Q: What surface does this 75-residue minibinder cover on its target, the PSP1 C-terminal domain-containing protein from Korravirus?

Target: MTTTVDVHYEDGSGRSYAFKTTIPGLVEGDAVLVKDRSGIHVAAVVRSPSLTPGKATAWAFQKVDLEAIERCERHERIYQQIKAKVAEKQTLDLAYQLAEQDPEMMQLIEELNK

Starting binder: SAVEEIADILQAYLFDEDVDLDEAFAGSPLMDEVVEAYGKESPAELVEYLVERHGLAKGLDMIADLAEEIEAANQ

Here is the predicted structure of the unmutated complex.
């Protein structure tokens, strides 16, 4: 279903431009990718539908996921914490296993637990 | 209004590579004033100059913004 939106270019001065779109549910504040004669740009939706739909000849074709980077960074941070805890437990488990036949390892474990 | 006519032509140019700027702005005294204010000889030269320096959308916005300013000053 084709509809229209008015947008402001991210790098513009705040003039509105009308674009065609098939993206459902766009609201004011959403970021979209638009195509014009110079390439692909980020723009913010300011009205849906457009006040001047007859001027819409180019496309807003993709909604930008503004939270994606923060989500990726959060997942990486959590994963590093999990890795560190797993590595600590694996190290200690192996140390206790080796201590059964290695008095020097047992002594080190006893010193660590003090 | 004369500003709206300028903005419409610039928007058509932004979306449609076939727009001849000098032909489209022929007979626009307001656009002649904008071109002269930037020290250029034609609308096509002005657009090329601003777009190269500021990018397409901002360059075209600067033209429409100055047209509004000039029209307001002429009242």
């Amino acid at each position: 279903m084709t509809t229209t939106v008015d947008v402001h270019y991210e790098d513009g001065s705040g003039r509105s431009y009308a674009f065609k779109t098939t993206i459902p549910g766009l609201v004011e504040g959403d970021a979209v990718l638009v195509k014009d004669r110079s390439g692909i740009h980020v723009a913010a939706v300011v009205r849906s539908p457009s006040l001047t739909p007859g001027k819409a000849t180019a496309w807003a074709f993709q909604k930008v996921d503004l939270e994606a980077i923060e989500r990726c960074e959060r997942h990486e941070r959590i994963y590093q914490q999990i890795k560190a805890k797993v590595a600590e437990k694996q190290t200690l488990d192996l140390a206790y296993q080796l201590a059964e036949q290695d008095p020097e390892m047992m002594q080190l474990i006893e010193e660590l637990n003090k | 209004s004369a500003v709206e006519e300028i903005a419409d032509i610039l928007q058509a140019y932004l979306f449609d590579e076939d727009v001849d700027l000098d032909e489209a702005f022929a007979g626009s005294p307001l656009m002649d004033e904008v071109v002269e204010a930037y020290g250029k000889e034609s609308p096509a030269e002005l657009v090329e100059y601003l777009v190269e320096r500021h990018g397409l959308a901002k360059g075209l916005d600067m033209i429409a913004d100055l047209a509004e300013e000039i029209e307001a000053a002429n009242q």

A: It covers the target's strand residues Y9, Y17 and F19, and the surrounding S13, R15, D36 to S38, K55 and A58. This surface mixes aromatic rings with polar and charged groups, and the binder meets it mainly with helices 1 and 5. All structures and binding outcomes here are computed, not measured.

Q: Should I expect D61N in the binder to leave binding intact, or change it?

A: Change it, for the worse, in the prediction. D61, on helix 5, hydrogen bonds to target S13 and Y17 and lies against R15. Asparagine is similar in size but neutral, and the complex can no longer be modelled reliably. The negative charge probably matters here. The starting design remains the running best.

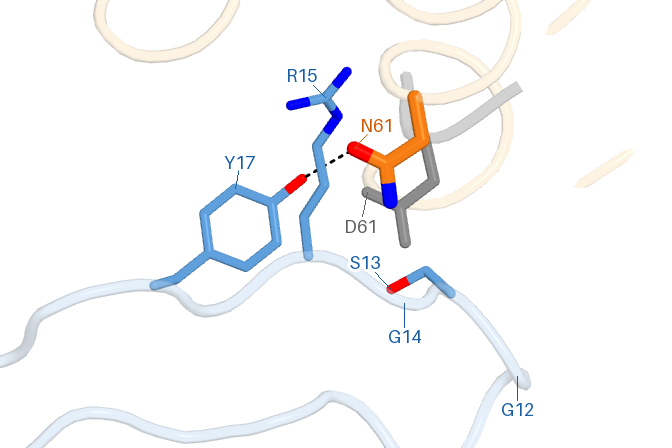
D61N beside target S13, R15 and Y17, with the old side chain gray, the new one orange and target residues blue. These views use one predicted model apiece and draw its polar contacts as dashes; only those that persist from model to model count as bonds in the text.

Q: Does A64L make this a weaker binder?

A: Yes, it is predicted to be weaker. A64, on helix 5, rests against target R15. With leucine the binder's placement is uncertain, perhaps because there is little room beside that arginine.

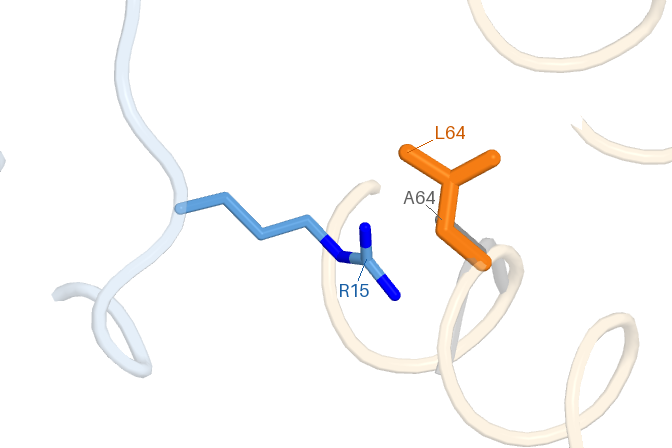
A64L beside target R15.

Q: Does L14K/E68Q weaken the interaction?

A: Yes, it greatly weakens the modelled interaction. L14, on helix 1, nestles against target Y9, Y17 and D36, while E68, on helix 5, forms a salt bridge with target R15. No dependable bound arrangement emerges. Putting a charge among aromatic rings and removing an ion pair could both be costly, but this step cannot separate them.

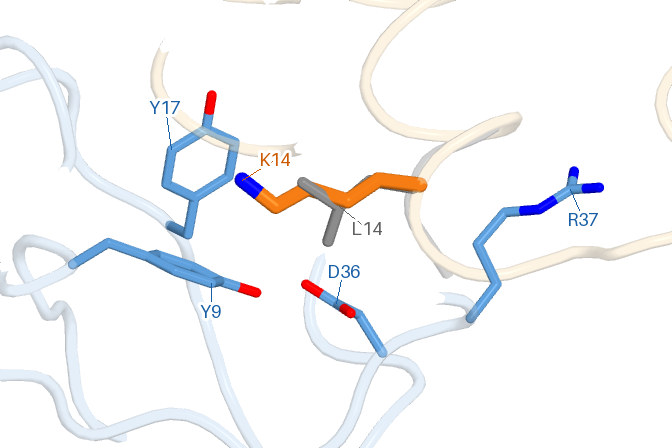
L14K among target Y9, Y17, D36 and R37.

Q: Should I prioritize L14I when choosing binders to make?

A: No, deprioritize it; predicted binding falls sharply. Besides its side-chain packing, L14 makes a backbone hydrogen bond with the backbone of target R37. Isoleucine is also hydrophobic but branches closer to the main chain, and it yields no trustworthy complex. This suggests that the site depends on leucine's particular shape.

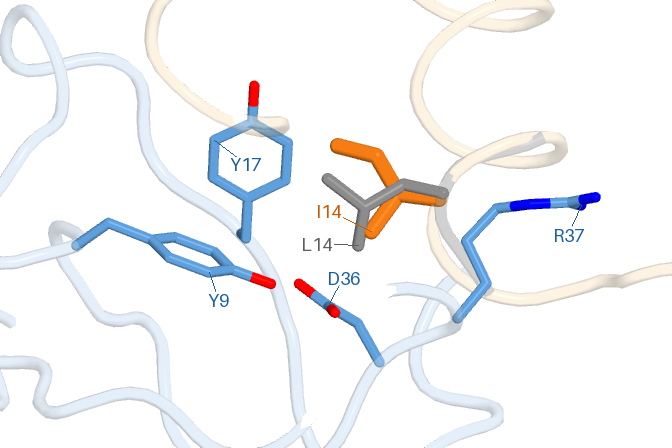
L14I among target Y9, Y17, D36 and R37.

Q: Does F15N make the binder stickier?

A: Yes, stickier in the prediction. F15, on helix 1, leans on target F19 and A58. Asparagine keeps the A58 contact and hydrogen bonds to target T57 and the backbone of K55, while binder Q11 gains a hydrogen bond to the backbone of target A18. A small amide apparently suits these polar groups better than a ring does. This becomes the running best.

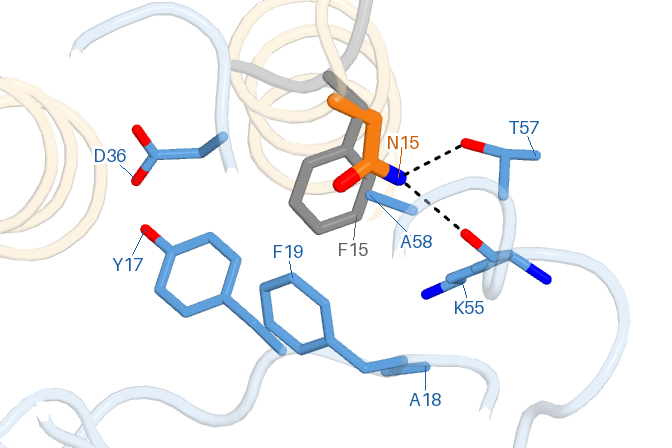
F15N near target F19, K55, T57 and A58.

Q: What does E17S/A64Y do to affinity?

A: It reduces predicted affinity severely. In the running best, loop residue E17 hydrogen bonds to target T57, and A64 touches target R15. Serine may be too short to reach, or tyrosine too large to fit, but the new model is too uncertain to tell.

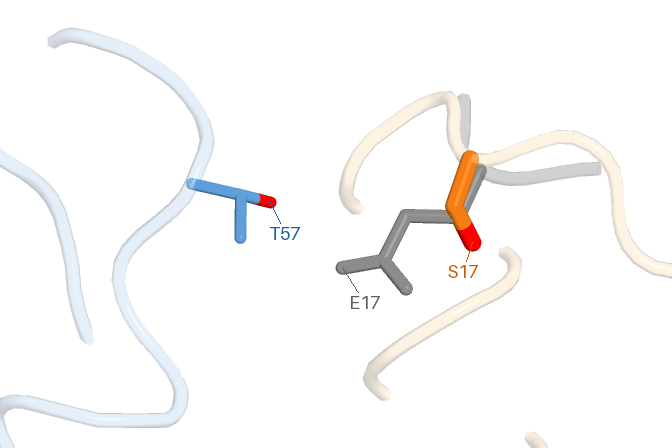
E17S beside target T57.

Q: Should I expect L14M/D16E/E17K/E68K to leave binding intact?

A: No, expect it to be far worse. The changes touch L14's aromatic packing, loop residue D16's salt bridge to target R37, E17's hydrogen bond to target T57 and E68's salt bridge to target R15. The binder finds no convincing position. Two new lysines may suit this basic surface poorly, though no single change can be blamed.

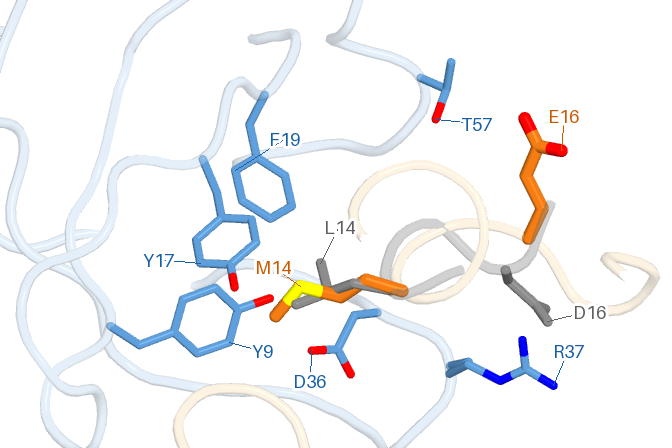
L14M and D16E near target Y9, Y17, D36 and R37.

Q: Does D61Y make it a weaker binder?

A: Yes, a much weaker one by prediction. A bulky neutral ring replaces the aspartate that bonds to target S13 and Y17, leaving no reliable structure. As with asparagine, the lost charge may be responsible, and crowding could add to it.

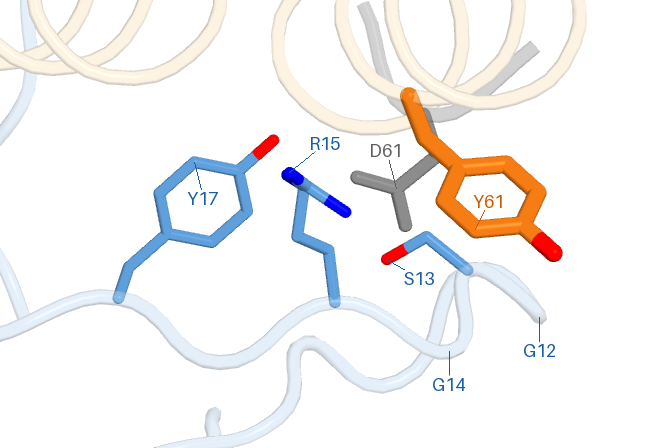
D61Y beside target S13, R15 and Y17.

Q: Does A57V weaken the interaction?

A: Yes, it weakens the computed interaction. A57, on helix 5, touches target Y9, and valine reaches Y17 as well. However, binder D16 loses its salt bridge to target R37 and binder E17 its hydrogen bond to target T57, both making other contacts with R37 instead. The extra bulk seems to shift the binder at its loop's expense.

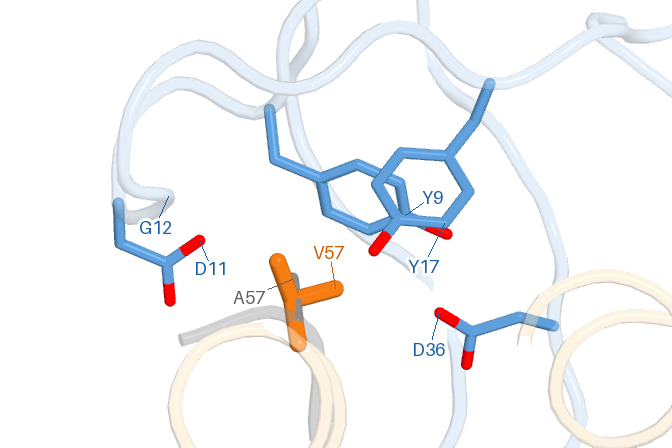
A57V beside target Y9 and Y17.

Q: Should I prioritize K58R?

A: There is no particular reason to; predicted binding is about the same. K58, on helix 5, only grazes target D11 and G12. Arginine adds a hydrogen bond to the backbone of D11, which may be worth little in competition with water. The running best still carries only F15N.

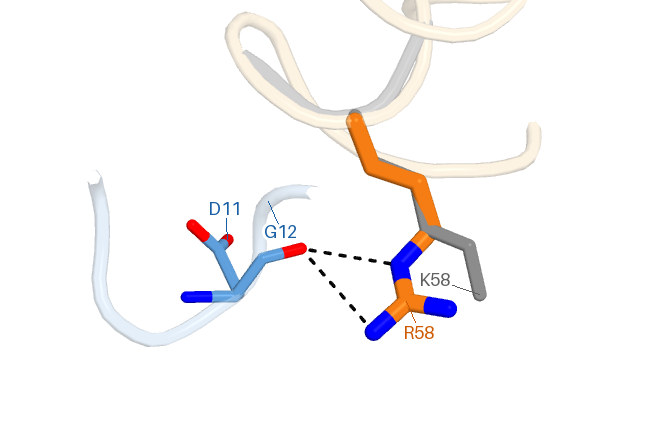
K58R beside target D11 and G12.

Q: Does D61H make the binder stickier?

A: No, it is predicted to be far less sticky, and its docking is unresolved. Histidine can form hydrogen bonds, but it probably cannot stand in for a compact, negative carboxylate among target S13, R15 and Y17.

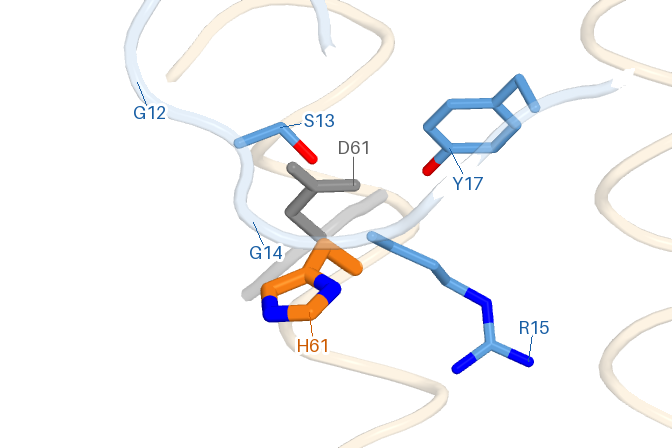
D61H beside target S13, R15 and Y17.

Q: What does A7E/K58R do to affinity?

A: It raises predicted affinity. A7, on helix 1, has no steady partner, whereas glutamate forms a salt bridge with target R15. R58 again bonds to the backbone of target D11, and binder D61 loses its packing against target S13. Since K58R alone makes little difference, A7E is the likely source of the gain. Both changes join the running best.

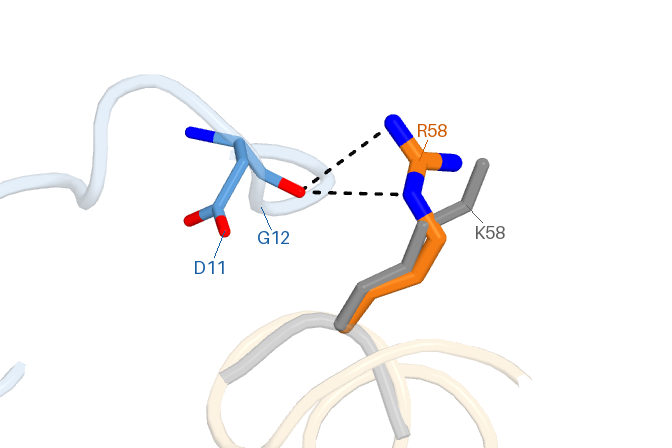
K58R, one of this step's changes, beside target D11 and G12.

Q: Should I expect E7K to leave binding intact, or change it?

A: Expect a large change for the worse. The salt bridge with target R15 gives way to two positive charges close together, and binder D65 loses its hydrogen bond to target S13. This supports the idea that position 7 contributes through its charge.

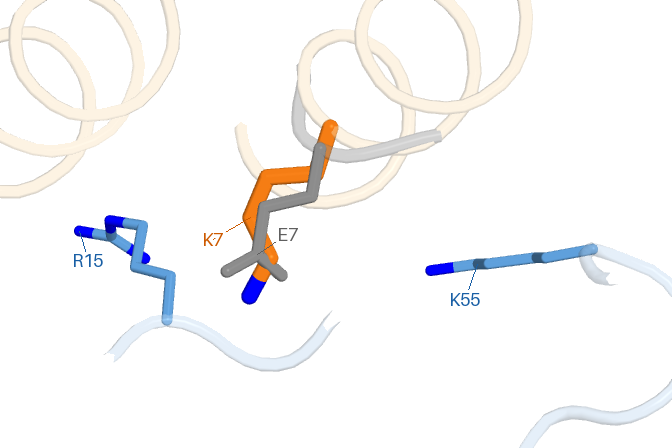
E7K near target R15 and K55.

Q: Does D65K make this a weaker binder?

A: Yes, far weaker in the prediction. D65, on helix 5, hydrogen bonds to target S13 and pairs with the charge of R15. Lysine gives no credible complex, plausibly because attraction to that arginine turns into repulsion.

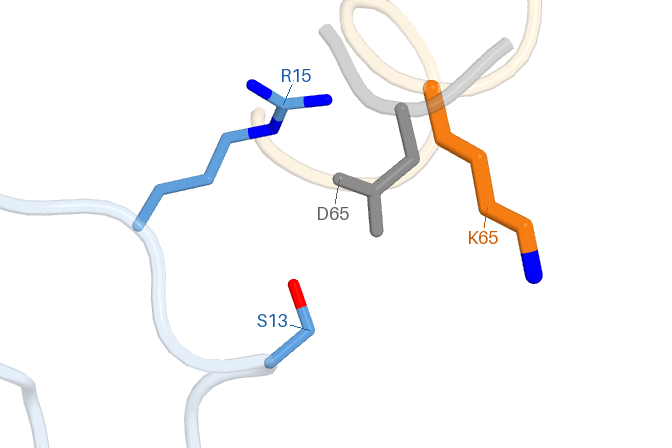
D65K beside target S13 and R15.

Q: Does A2G/E33Q/E36R/Y49S weaken the interaction?

A: No, the modelled interaction tightens. Binder position 2 is on helix 1, positions 33 and 36 are on helix 3, and position 49 is on helix 4. None touches the target consistently before or after, so the contacts do not explain the gain. All four pass into the running best.

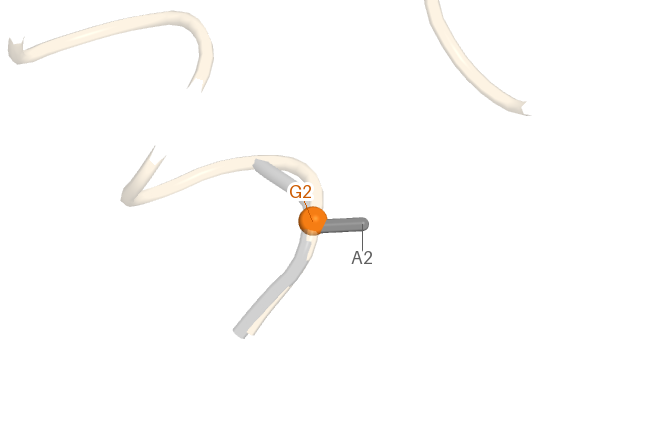
A2G, with no target residue close enough to be drawn.

Q: Should I prioritize Y13F/R58M?

A: Not especially; computed binding hardly moves. On helix 1, phenylalanine keeps Y13's packing and backbone hydrogen bond with target R37, so the hydroxyl looks dispensable. R58 only brushes target D11 and G12 in the running best. Methionine settles against target G12 and S13, and binder A57 gains contact with target D11. Neither change is carried forward.

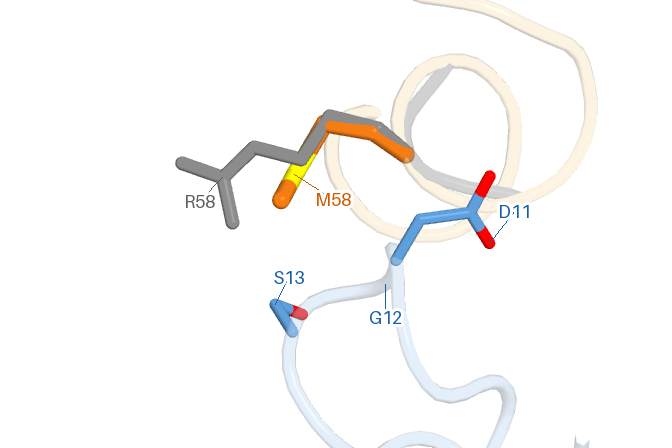
R58M beside target D11, G12 and S13.

Q: Does N15W/D61H make the binder stickier?

A: No, it is expected to be much less sticky. Rings replace both N15, which bonds to target K55 and T57, and D61, which bonds to target S13 and Y17, and no clear binding mode remains. D61H is very damaging alone, so the tryptophan's own effect is unknown.

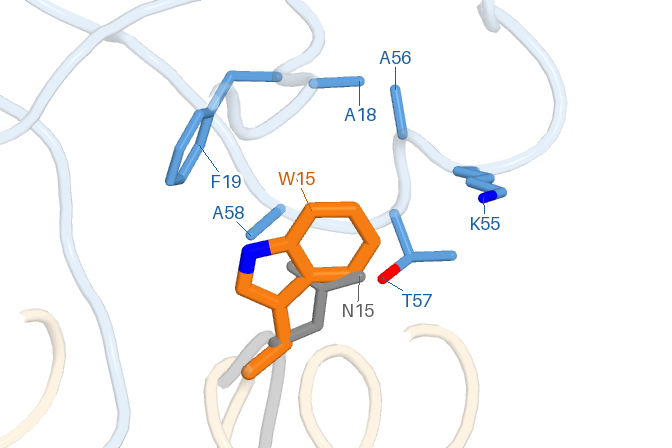
N15W near target F19, K55, T57 and A58.

Q: What does E7Y/Q11S/N15S/L56F do to affinity?

A: It reduces computed affinity greatly. In the running best, E7 pairs with target R15, Q11 on helix 1 lies against target Y17 and K55, and N15 bonds to target K55 and T57. L56, on helix 5, covers target D36 to S38. Lost charge, shorter polar side chains and added bulk could each contribute, but the variant cannot be placed well enough to say.

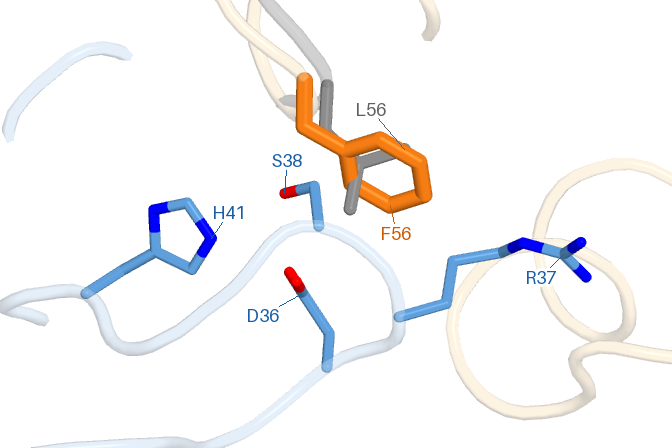
L56F beside target D36, R37, S38 and H41.

Q: Should I expect D16E/E68Q to leave binding intact?

A: No, the prediction is far worse. The longer E16 still touches target R37, but its salt bridge moves to target K35. Q68 keeps only a hydrogen bond to target R15, where E68 has a salt bridge. Both target arginines thus lose a charged partner, and either loss might explain the drop.

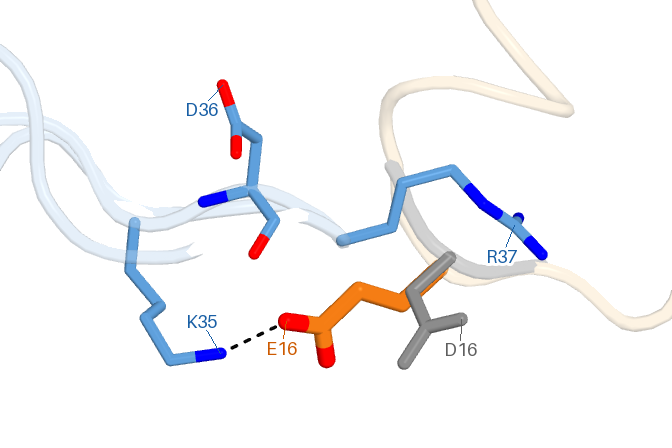
D16E beside target K35, D36 and R37.

Q: Which design comes out best overall?

A: The one carrying A2G/A7E/F15N/E33Q/E36R/Y49S/K58R. Its predicted binding is far better than the starting design's, and its interface is modelled with confidence.

Its sequence: SGVEEIEDILQAYLNDEDVDLDEAFAGSPLMDQVVRAYGKESPAELVESLVERHGLARGLDMIADLAEEIEAANQ

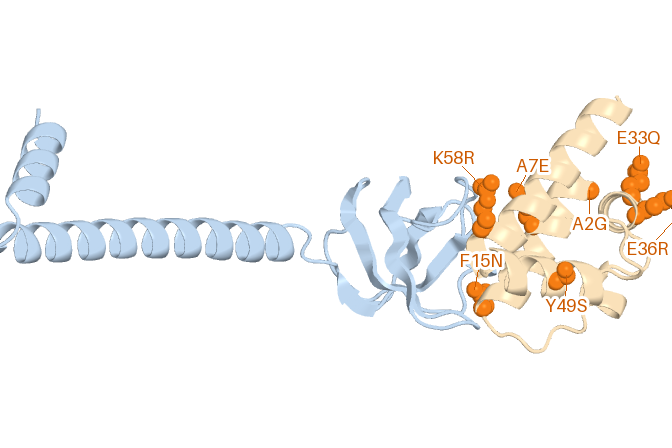
The whole final complex, with the target pale blue, the binder pale orange and side chains that differ from the start as orange spheres.

Q: What does this target want from a binder?

A: The predictions favor acidic side chains facing its basic residues: binder E7, D65 and E68 around target R15, and binder D16 at target R37, although D16 and E68 are only changed alongside other residues. Binder D8 also pairs with target K55, but is never varied.

They favor aspartate at binder position 61 for target S13 and Y17, leucine at 14 against the aromatic patch, and asparagine over phenylalanine at 15. Small alanines suit positions 57 and 64. Binder Q11, E17 and L56 add contacts whose separate value is untested, while position 13 appears to accept tyrosine or phenylalanine, and 58 several long side chains.

They disfavor positive charge near target R15, extra bulk at those two alanines, and even conservative replacements for binder L14 or D61.